Side-chain swaps in a minibinder against an antibiotic biosynthesis monooxygenase

A valine on a target helix, about a turn beyond a pair of prolines, sat at the center of this binding site. The target was an antibiotic biosynthesis monooxygenase from Pseudomonadota, and the binder was an 84-residue miniprotein that laid its strands across that helix. Binding was never measured; every structure and outcome here was predicted by computation.

Target sequence: MTSKVLTVVAQLTAKPGQEEELGRRLRNMIPPTRVEKGCINYDLHRSNDDPATWMFYENWESKEDLDAHIAAQHFTDFQKVKDEVLAKEMVVQYFSPIKGD

Starting binder: QEKKYQLPIMIWPDGDDIVFRARVFDEETVEVVISLTVRVKKSSPNYEELKKKAENQKRPLQFIITESEIDIIFAKFLRIFAGQ

Computed backbone of the complex, before any changes:
Amino acid sequence: MTSKVLTVVAQLTAKPGQEEELGRRLRNMIPPTRVEKGCINYDLHRSNDDPATWMFYENWESKEDLDAHIAAQHFTDFQKVKDEVLAKEMVVQYFSPIKGD
Amino acid sequence: QEKKYQLPIMIWPDGDDIVFRARVFDEETVEVVISLTVRVKKSSPNYEELKKKAENQKRPLQFIITESEIDIIFAKFLRIFAGQ
């Protein structure tokens, strides 16, 4: 079975007044995630239109590597207290890269 | 003040091999400055010690280091992995 790159777009929305604190917590996830097996990139973005909206653009070498990331302590530690900073559930979309010519 | 960097370190088993990855990130921008990935073979003198660490590590180790500490730490890594 050939592993395929999996692209993830994860959108997170801060509670009013928690925009910078969400950003700080998300930024702190970057270094540990970027040394994980299978992490190709893990890039944090902030919406130009809505300062409460943050987004991760990620590529993983396989679904198995993404599953391991979701189980990693730094991710689960964030999840345990996410209601302190998130206005709503994280929205996660999955994509497969398409080669261009 | 001396500039600071983040140093996450992860080690994991991959088949019979042990993979060690350490990266140095600018603390403020989170841009990667240095990246080291080593694949440790069963024949390596440090293999069993590293295997135990890999099996027990549930998350990356995280350190905050100064620029002057980078050379010291990477000299230590080179000694650990010499003779691969």

The valine was the target's V35, and the prolines were P31 and P32. The binder met them with P8 and M10 on its first strand, R21, R23 and F25 on its second, P60 in a loop and Q62 on its fourth strand. Each trial was made from, and compared with, the best design so far, which we will call the reference.

Trial 1 combined R21E, V30A and Q62L, and was expected to hurt badly. The binder's R21 had hydrogen-bonded to the backbone of target E36, loop residue V30 had rested on target R27 and I30, and Q62 on target P32. The variant could not be placed reliably, and no single swap could be blamed.

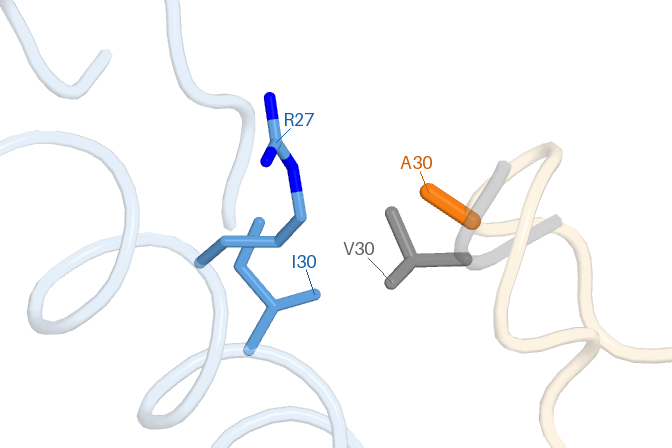
V30A, laid onto the earlier pose near target R27 and I30, with the old side chain gray, the new one orange and target residues blue. Only one of the repeated predictions is pictured each time, with dashes for its possible hydrogen bonds; a bond that most other predictions lack is treated as absent in the text.

Trial 2, with F25Y, V30A and Q62V, was far inferior by the score. The binder's F25 had lain against target P31 and R34. The swaps added a hydroxyl to that ring and shortened two other contacting side chains, but no dependable pose showed which mattered.

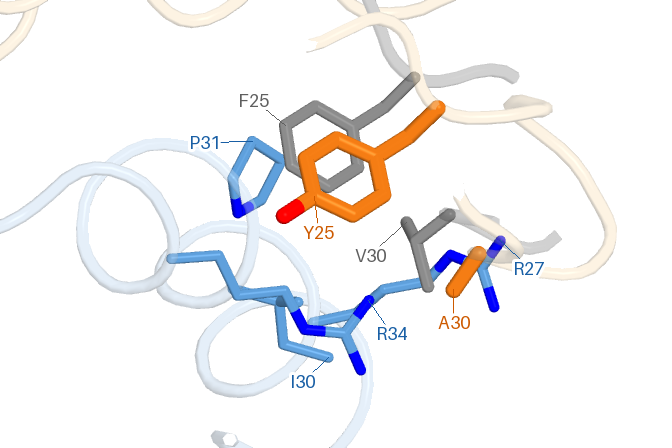
V30A and F25Y beside target R27, I30, P31 and R34.

Trial 3, R59N, was computed to be strongly favorable. In this binder loop, arginine had leaned on target Q73 and formed a salt bridge with D77. Asparagine gave up the bridge, stayed against Q73 and hydrogen-bonded to its backbone. A short amide may have fitted better than a long, flexible side chain. This became the reference.

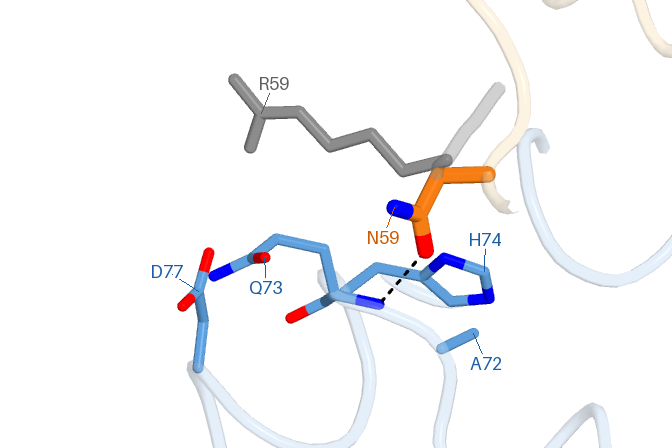
R59N among target A72, Q73, H74 and D77.

Trial 4, V32E, was expected to help. Neither side chain at this binder loop position touched the target consistently, so the contacts did not explain the gain. The swap was carried forward.

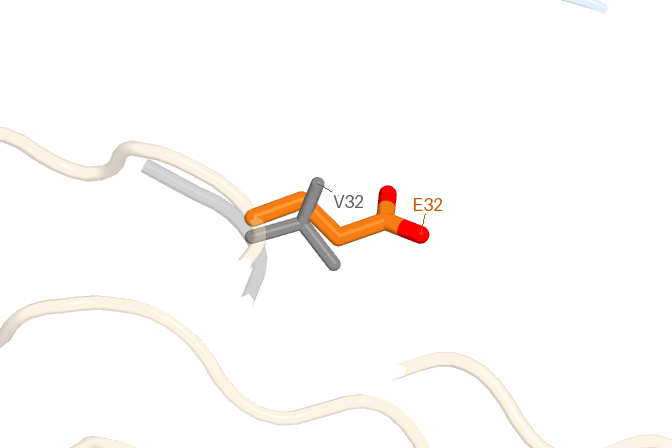
V32E, with no target residue near enough to draw.

Trial 5, R21W, was computed to be strongly unfavorable. Arginine had rested on target V35, whereas tryptophan spread over R34, V35 and E36. Meanwhile the binder's W12, on the first strand, lost its contact with E36, so the bulky new ring may have crowded its neighbor.

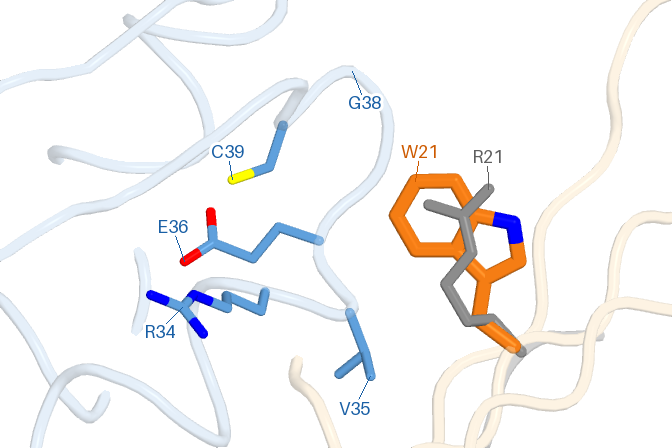
R21W against target R34, V35, E36, G38 and C39.

Trial 6 brought together M10L, F25Y and N59I, and was expected to hurt severely. It altered the binder residues lying on target V35, P31 and R34, and removed the amide that bonded to the backbone of Q73. No trustworthy pose emerged, and the effects could not be separated.

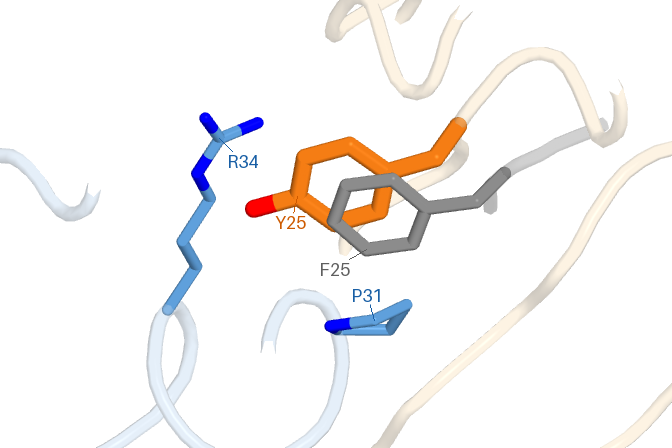
F25Y next to target P31 and R34.

Trial 7, F25I, was inferior by the score. Isoleucine kept the contact with target P31 but lost R34, perhaps because a branched side chain lacks the reach of a flat ring. The binder's V30 also left P31, while its backbone gained a hydrogen bond to R34.

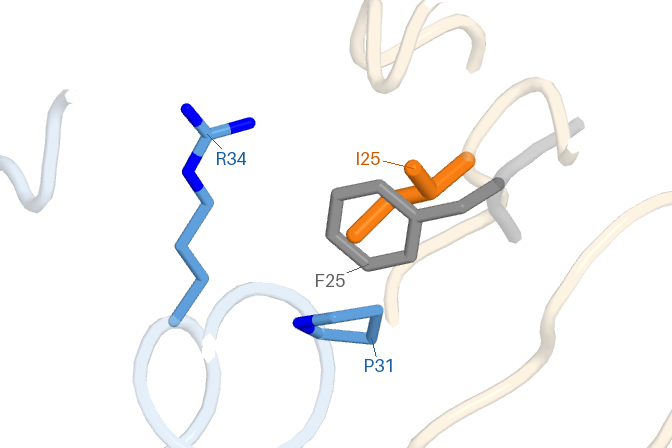
F25I with target P31 and R34.

Trial 8, W12Y, was computed to be about neutral. Tryptophan had covered target E36 and K37, and tyrosine touched only K37. Hydrogen bonds appeared from the binder's P13 backbone to K37, and from its R21 to the target backbone at R34 and C39. They brought no net gain, and the reference stood.

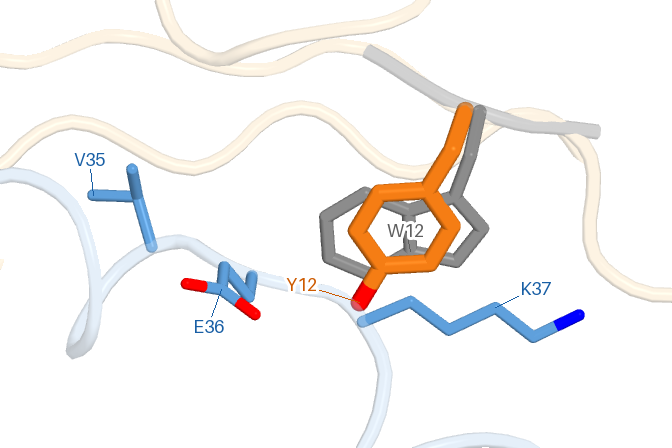
W12Y near target V35, E36 and K37.

Trial 9, P8W, was level with the reference by the score. Tryptophan kept proline's contacts with target P31 and V35 and added P32. However, the binder's W12, V30 and Q62 lost touch with target E36, I30 and P32, respectively. Gains and losses may have cancelled, and the swap was not kept.

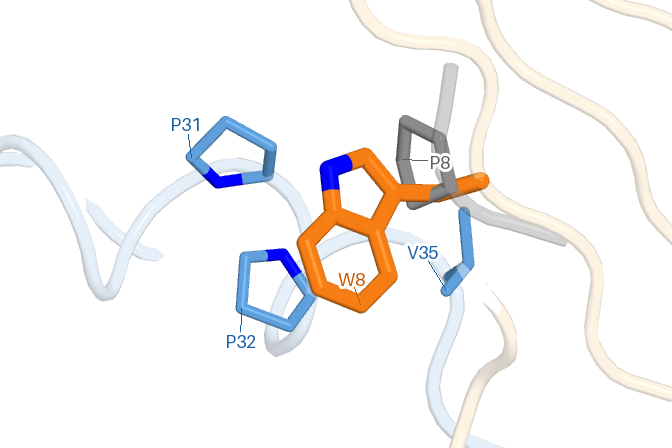
P8W over target P31, P32 and V35.

Trial 10, P8M, was expected to hurt greatly. With methionine replacing the proline that sat on target P31 and V35, the binder had no reliable placement. Size alone could not be the reason, since the larger tryptophan had been tolerated.

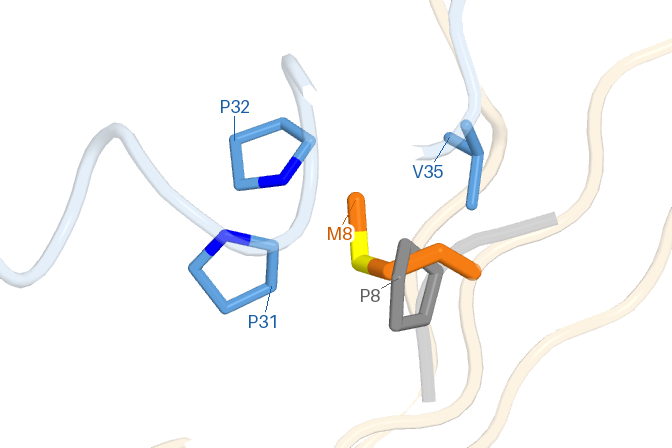
P8M beside target P31, P32 and V35.

Trial 11, with Q6R, R23E and E28S, was computed to be unfavorable. On the binder's first strand, R6 hydrogen-bonded to target N28, which glutamine had only grazed. Binder E23 kept target V35 but lost R34, although binder R21 gained a bond to the R34 backbone. The binder's loop position 28 made no lasting contact either way. Lost packing at 23 was a plausible cause, but was not isolated.

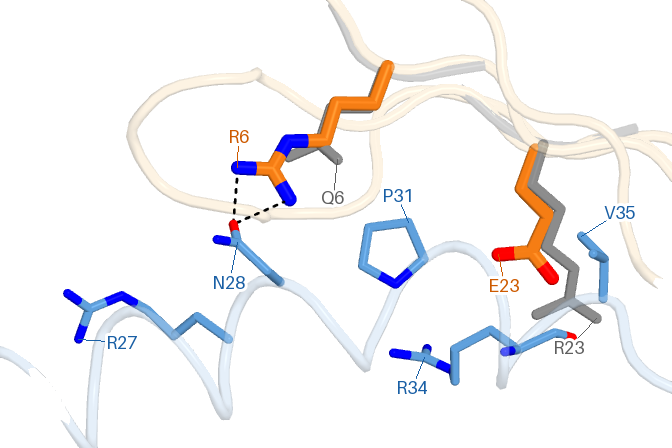
Q6R and R23E with target R27, N28, P31, R34 and V35.

Trial 12, with P8A, R21K and R23K, was superior by the score. The contact partners were unchanged: binder A8 lay on target P31 and V35, K21 on V35, and K23 on R34 and V35. Lysine, like arginine, offers a hydrocarbon stem and a positive tip, which could explain the preserved packing, though not the gain. All three swaps entered the reference.

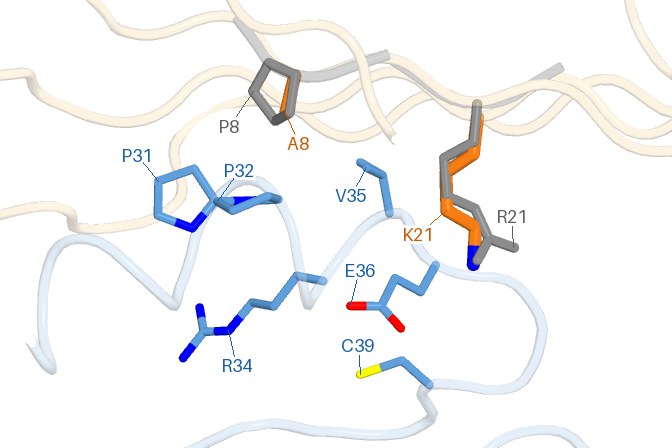
P8A and R21K among target P31, P32, R34, V35, E36 and C39.

Trial 13, Q6D, was expected to make little difference. Aspartate settled against target P31, which glutamine had merely brushed, but a carboxylate probably gains little from a nonpolar ring. The reference kept glutamine.

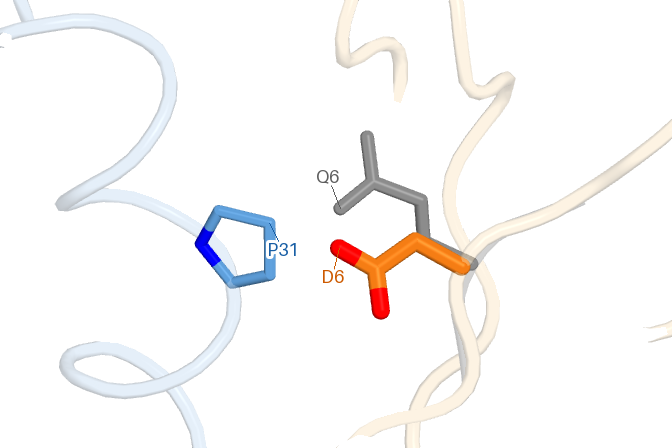
Q6D next to target P31.

Trial 14, K21Y, was computed to be highly unfavorable. Lysine had lain on target V35, and the tyrosine variant gave no dependable pose. Together with the tryptophan result, this suggested that binder position 21 accommodated large rings poorly.

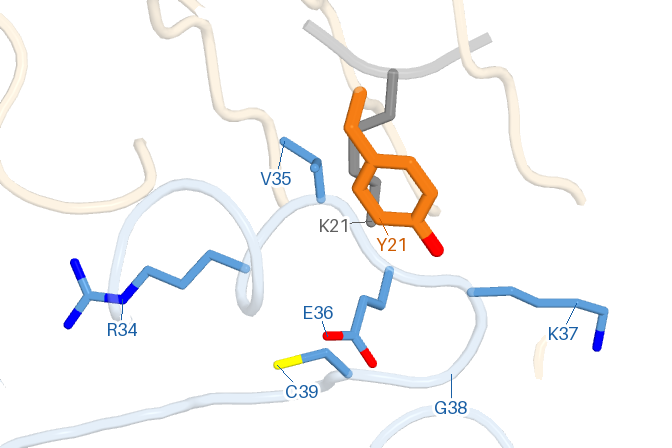
K21Y facing target R34 through C39.

Trial 15 combined K23E, V30E and E32S, and was expected to hurt. Binder E23 only skimmed target R34 and V35, and E30 kept target R27 but lost the nonpolar I30 and P31. Serine removed a salt bridge that binder E32 made with R34 in this reference, while binder K21 gained a hydrogen bond to the R34 backbone. Any of the losses could have contributed.

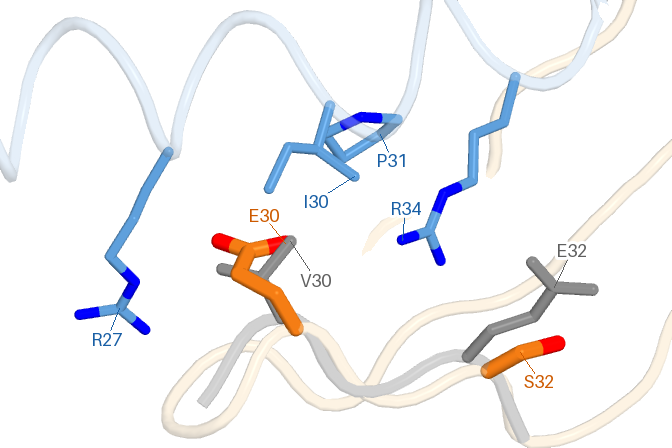
V30E and E32S near target R27, I30, P31 and R34.

Trial 16, K21R, was roughly tied by the score. Both side chains rested on target V35, and lysine was retained. This reversal suggested that the gain in trial 12 owed more to P8A, R23K or both.

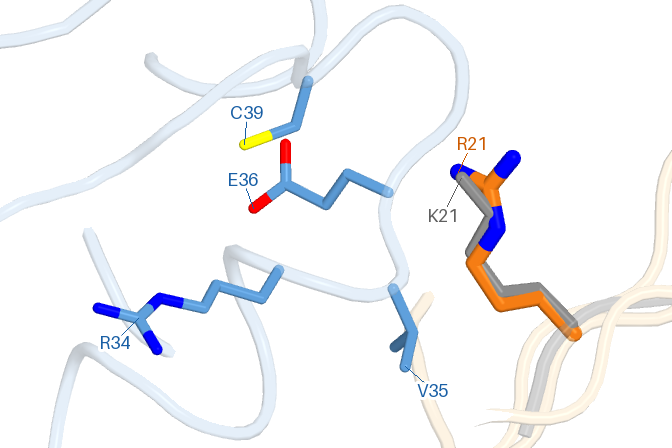
K21R beside target R34, V35, E36 and C39.

Trial 17, F25W, was far inferior by the score. Tryptophan still lay on target P31 and R34, but the salt bridge from binder E32 to R34 disappeared. The larger ring may have disturbed the placement of that arginine.

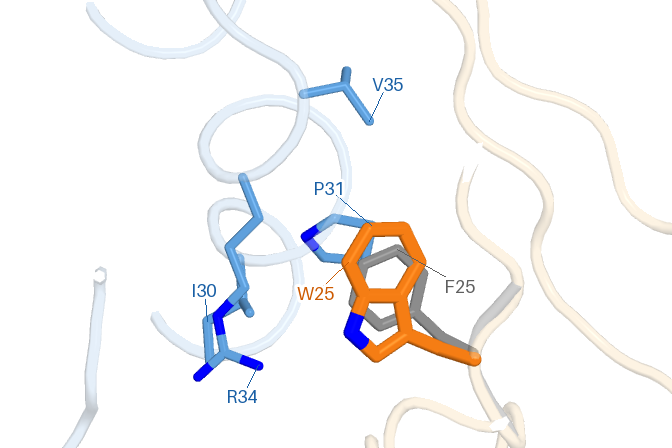
F25W against target I30, P31, R34 and V35.

Trial 18, with Q6L, W12F and D16E, was computed to be essentially neutral. Binder L6, like glutamine, hardly reached target P31, and loop position 16 had no stable contact. F12 kept target K37 and lost E36, while the binder's P13 backbone gained a hydrogen bond to K37, much as with tyrosine. None of these swaps was kept.

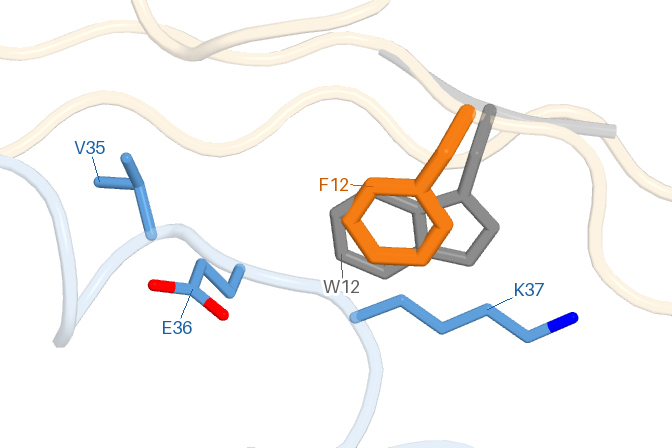
W12F with target V35, E36 and K37.

Trial 19, D16E alone, was expected neither to help nor to hurt. The swap preserved the charge at a binder position without a steady target partner, and the reference was unchanged.

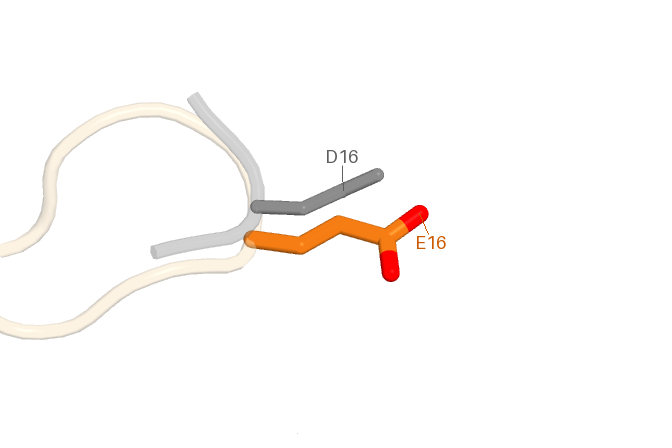
D16E, with no target residue within drawing distance.

The best design overall came from trial 12. It carried P8A, R21K, R23K, V32E and R59N, was far superior to the start by the score, and had a confidently predicted interface.

Final binder: QEKKYQLAIMIWPDGDDIVFKAKVFDEETVEEVISLTVRVKKSSPNYEELKKKAENQKNPLQFIITESEIDIIFAKFLRIFAGQ

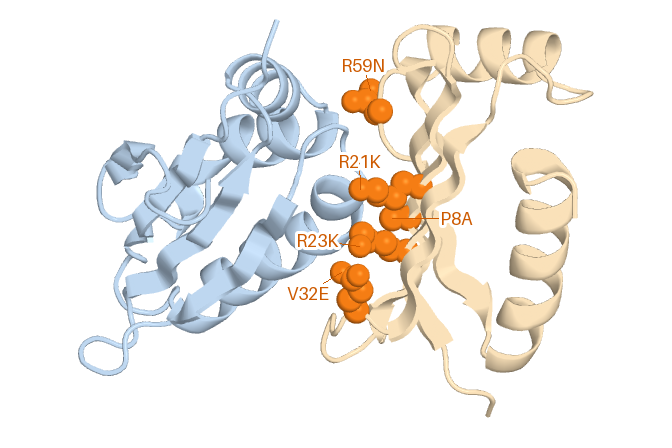
The final complex, with the target pale blue, the binder pale orange and side chains that differ from the start as orange spheres.

What did this target want? The predictions favored close cover of its P31, P32 and V35, supplied by binder A8, M10, K21, K23, F25, P60 and Q62, although positions 10, 60 and 62 were never tested alone. At binder position 25 they preferred phenylalanine to both isoleucine and tryptophan, and at 21 they preferred lysine or arginine to aromatic rings. In the binder's loops they favored asparagine at 59, bonded to the backbone of target Q73, and glutamate at 32, which paired with target R34 in the final model. Position 12 accepted each aromatic side chain tried against target K37.

The predictions argued against methionine at binder position 8. Less certainly, because the evidence came from combined swaps, they also argued against glutamate at 23, tyrosine at 25, and shrinking or charging the valine at 30. Extra contacts from a bulky side chain brought no predicted benefit when other binder residues lost theirs.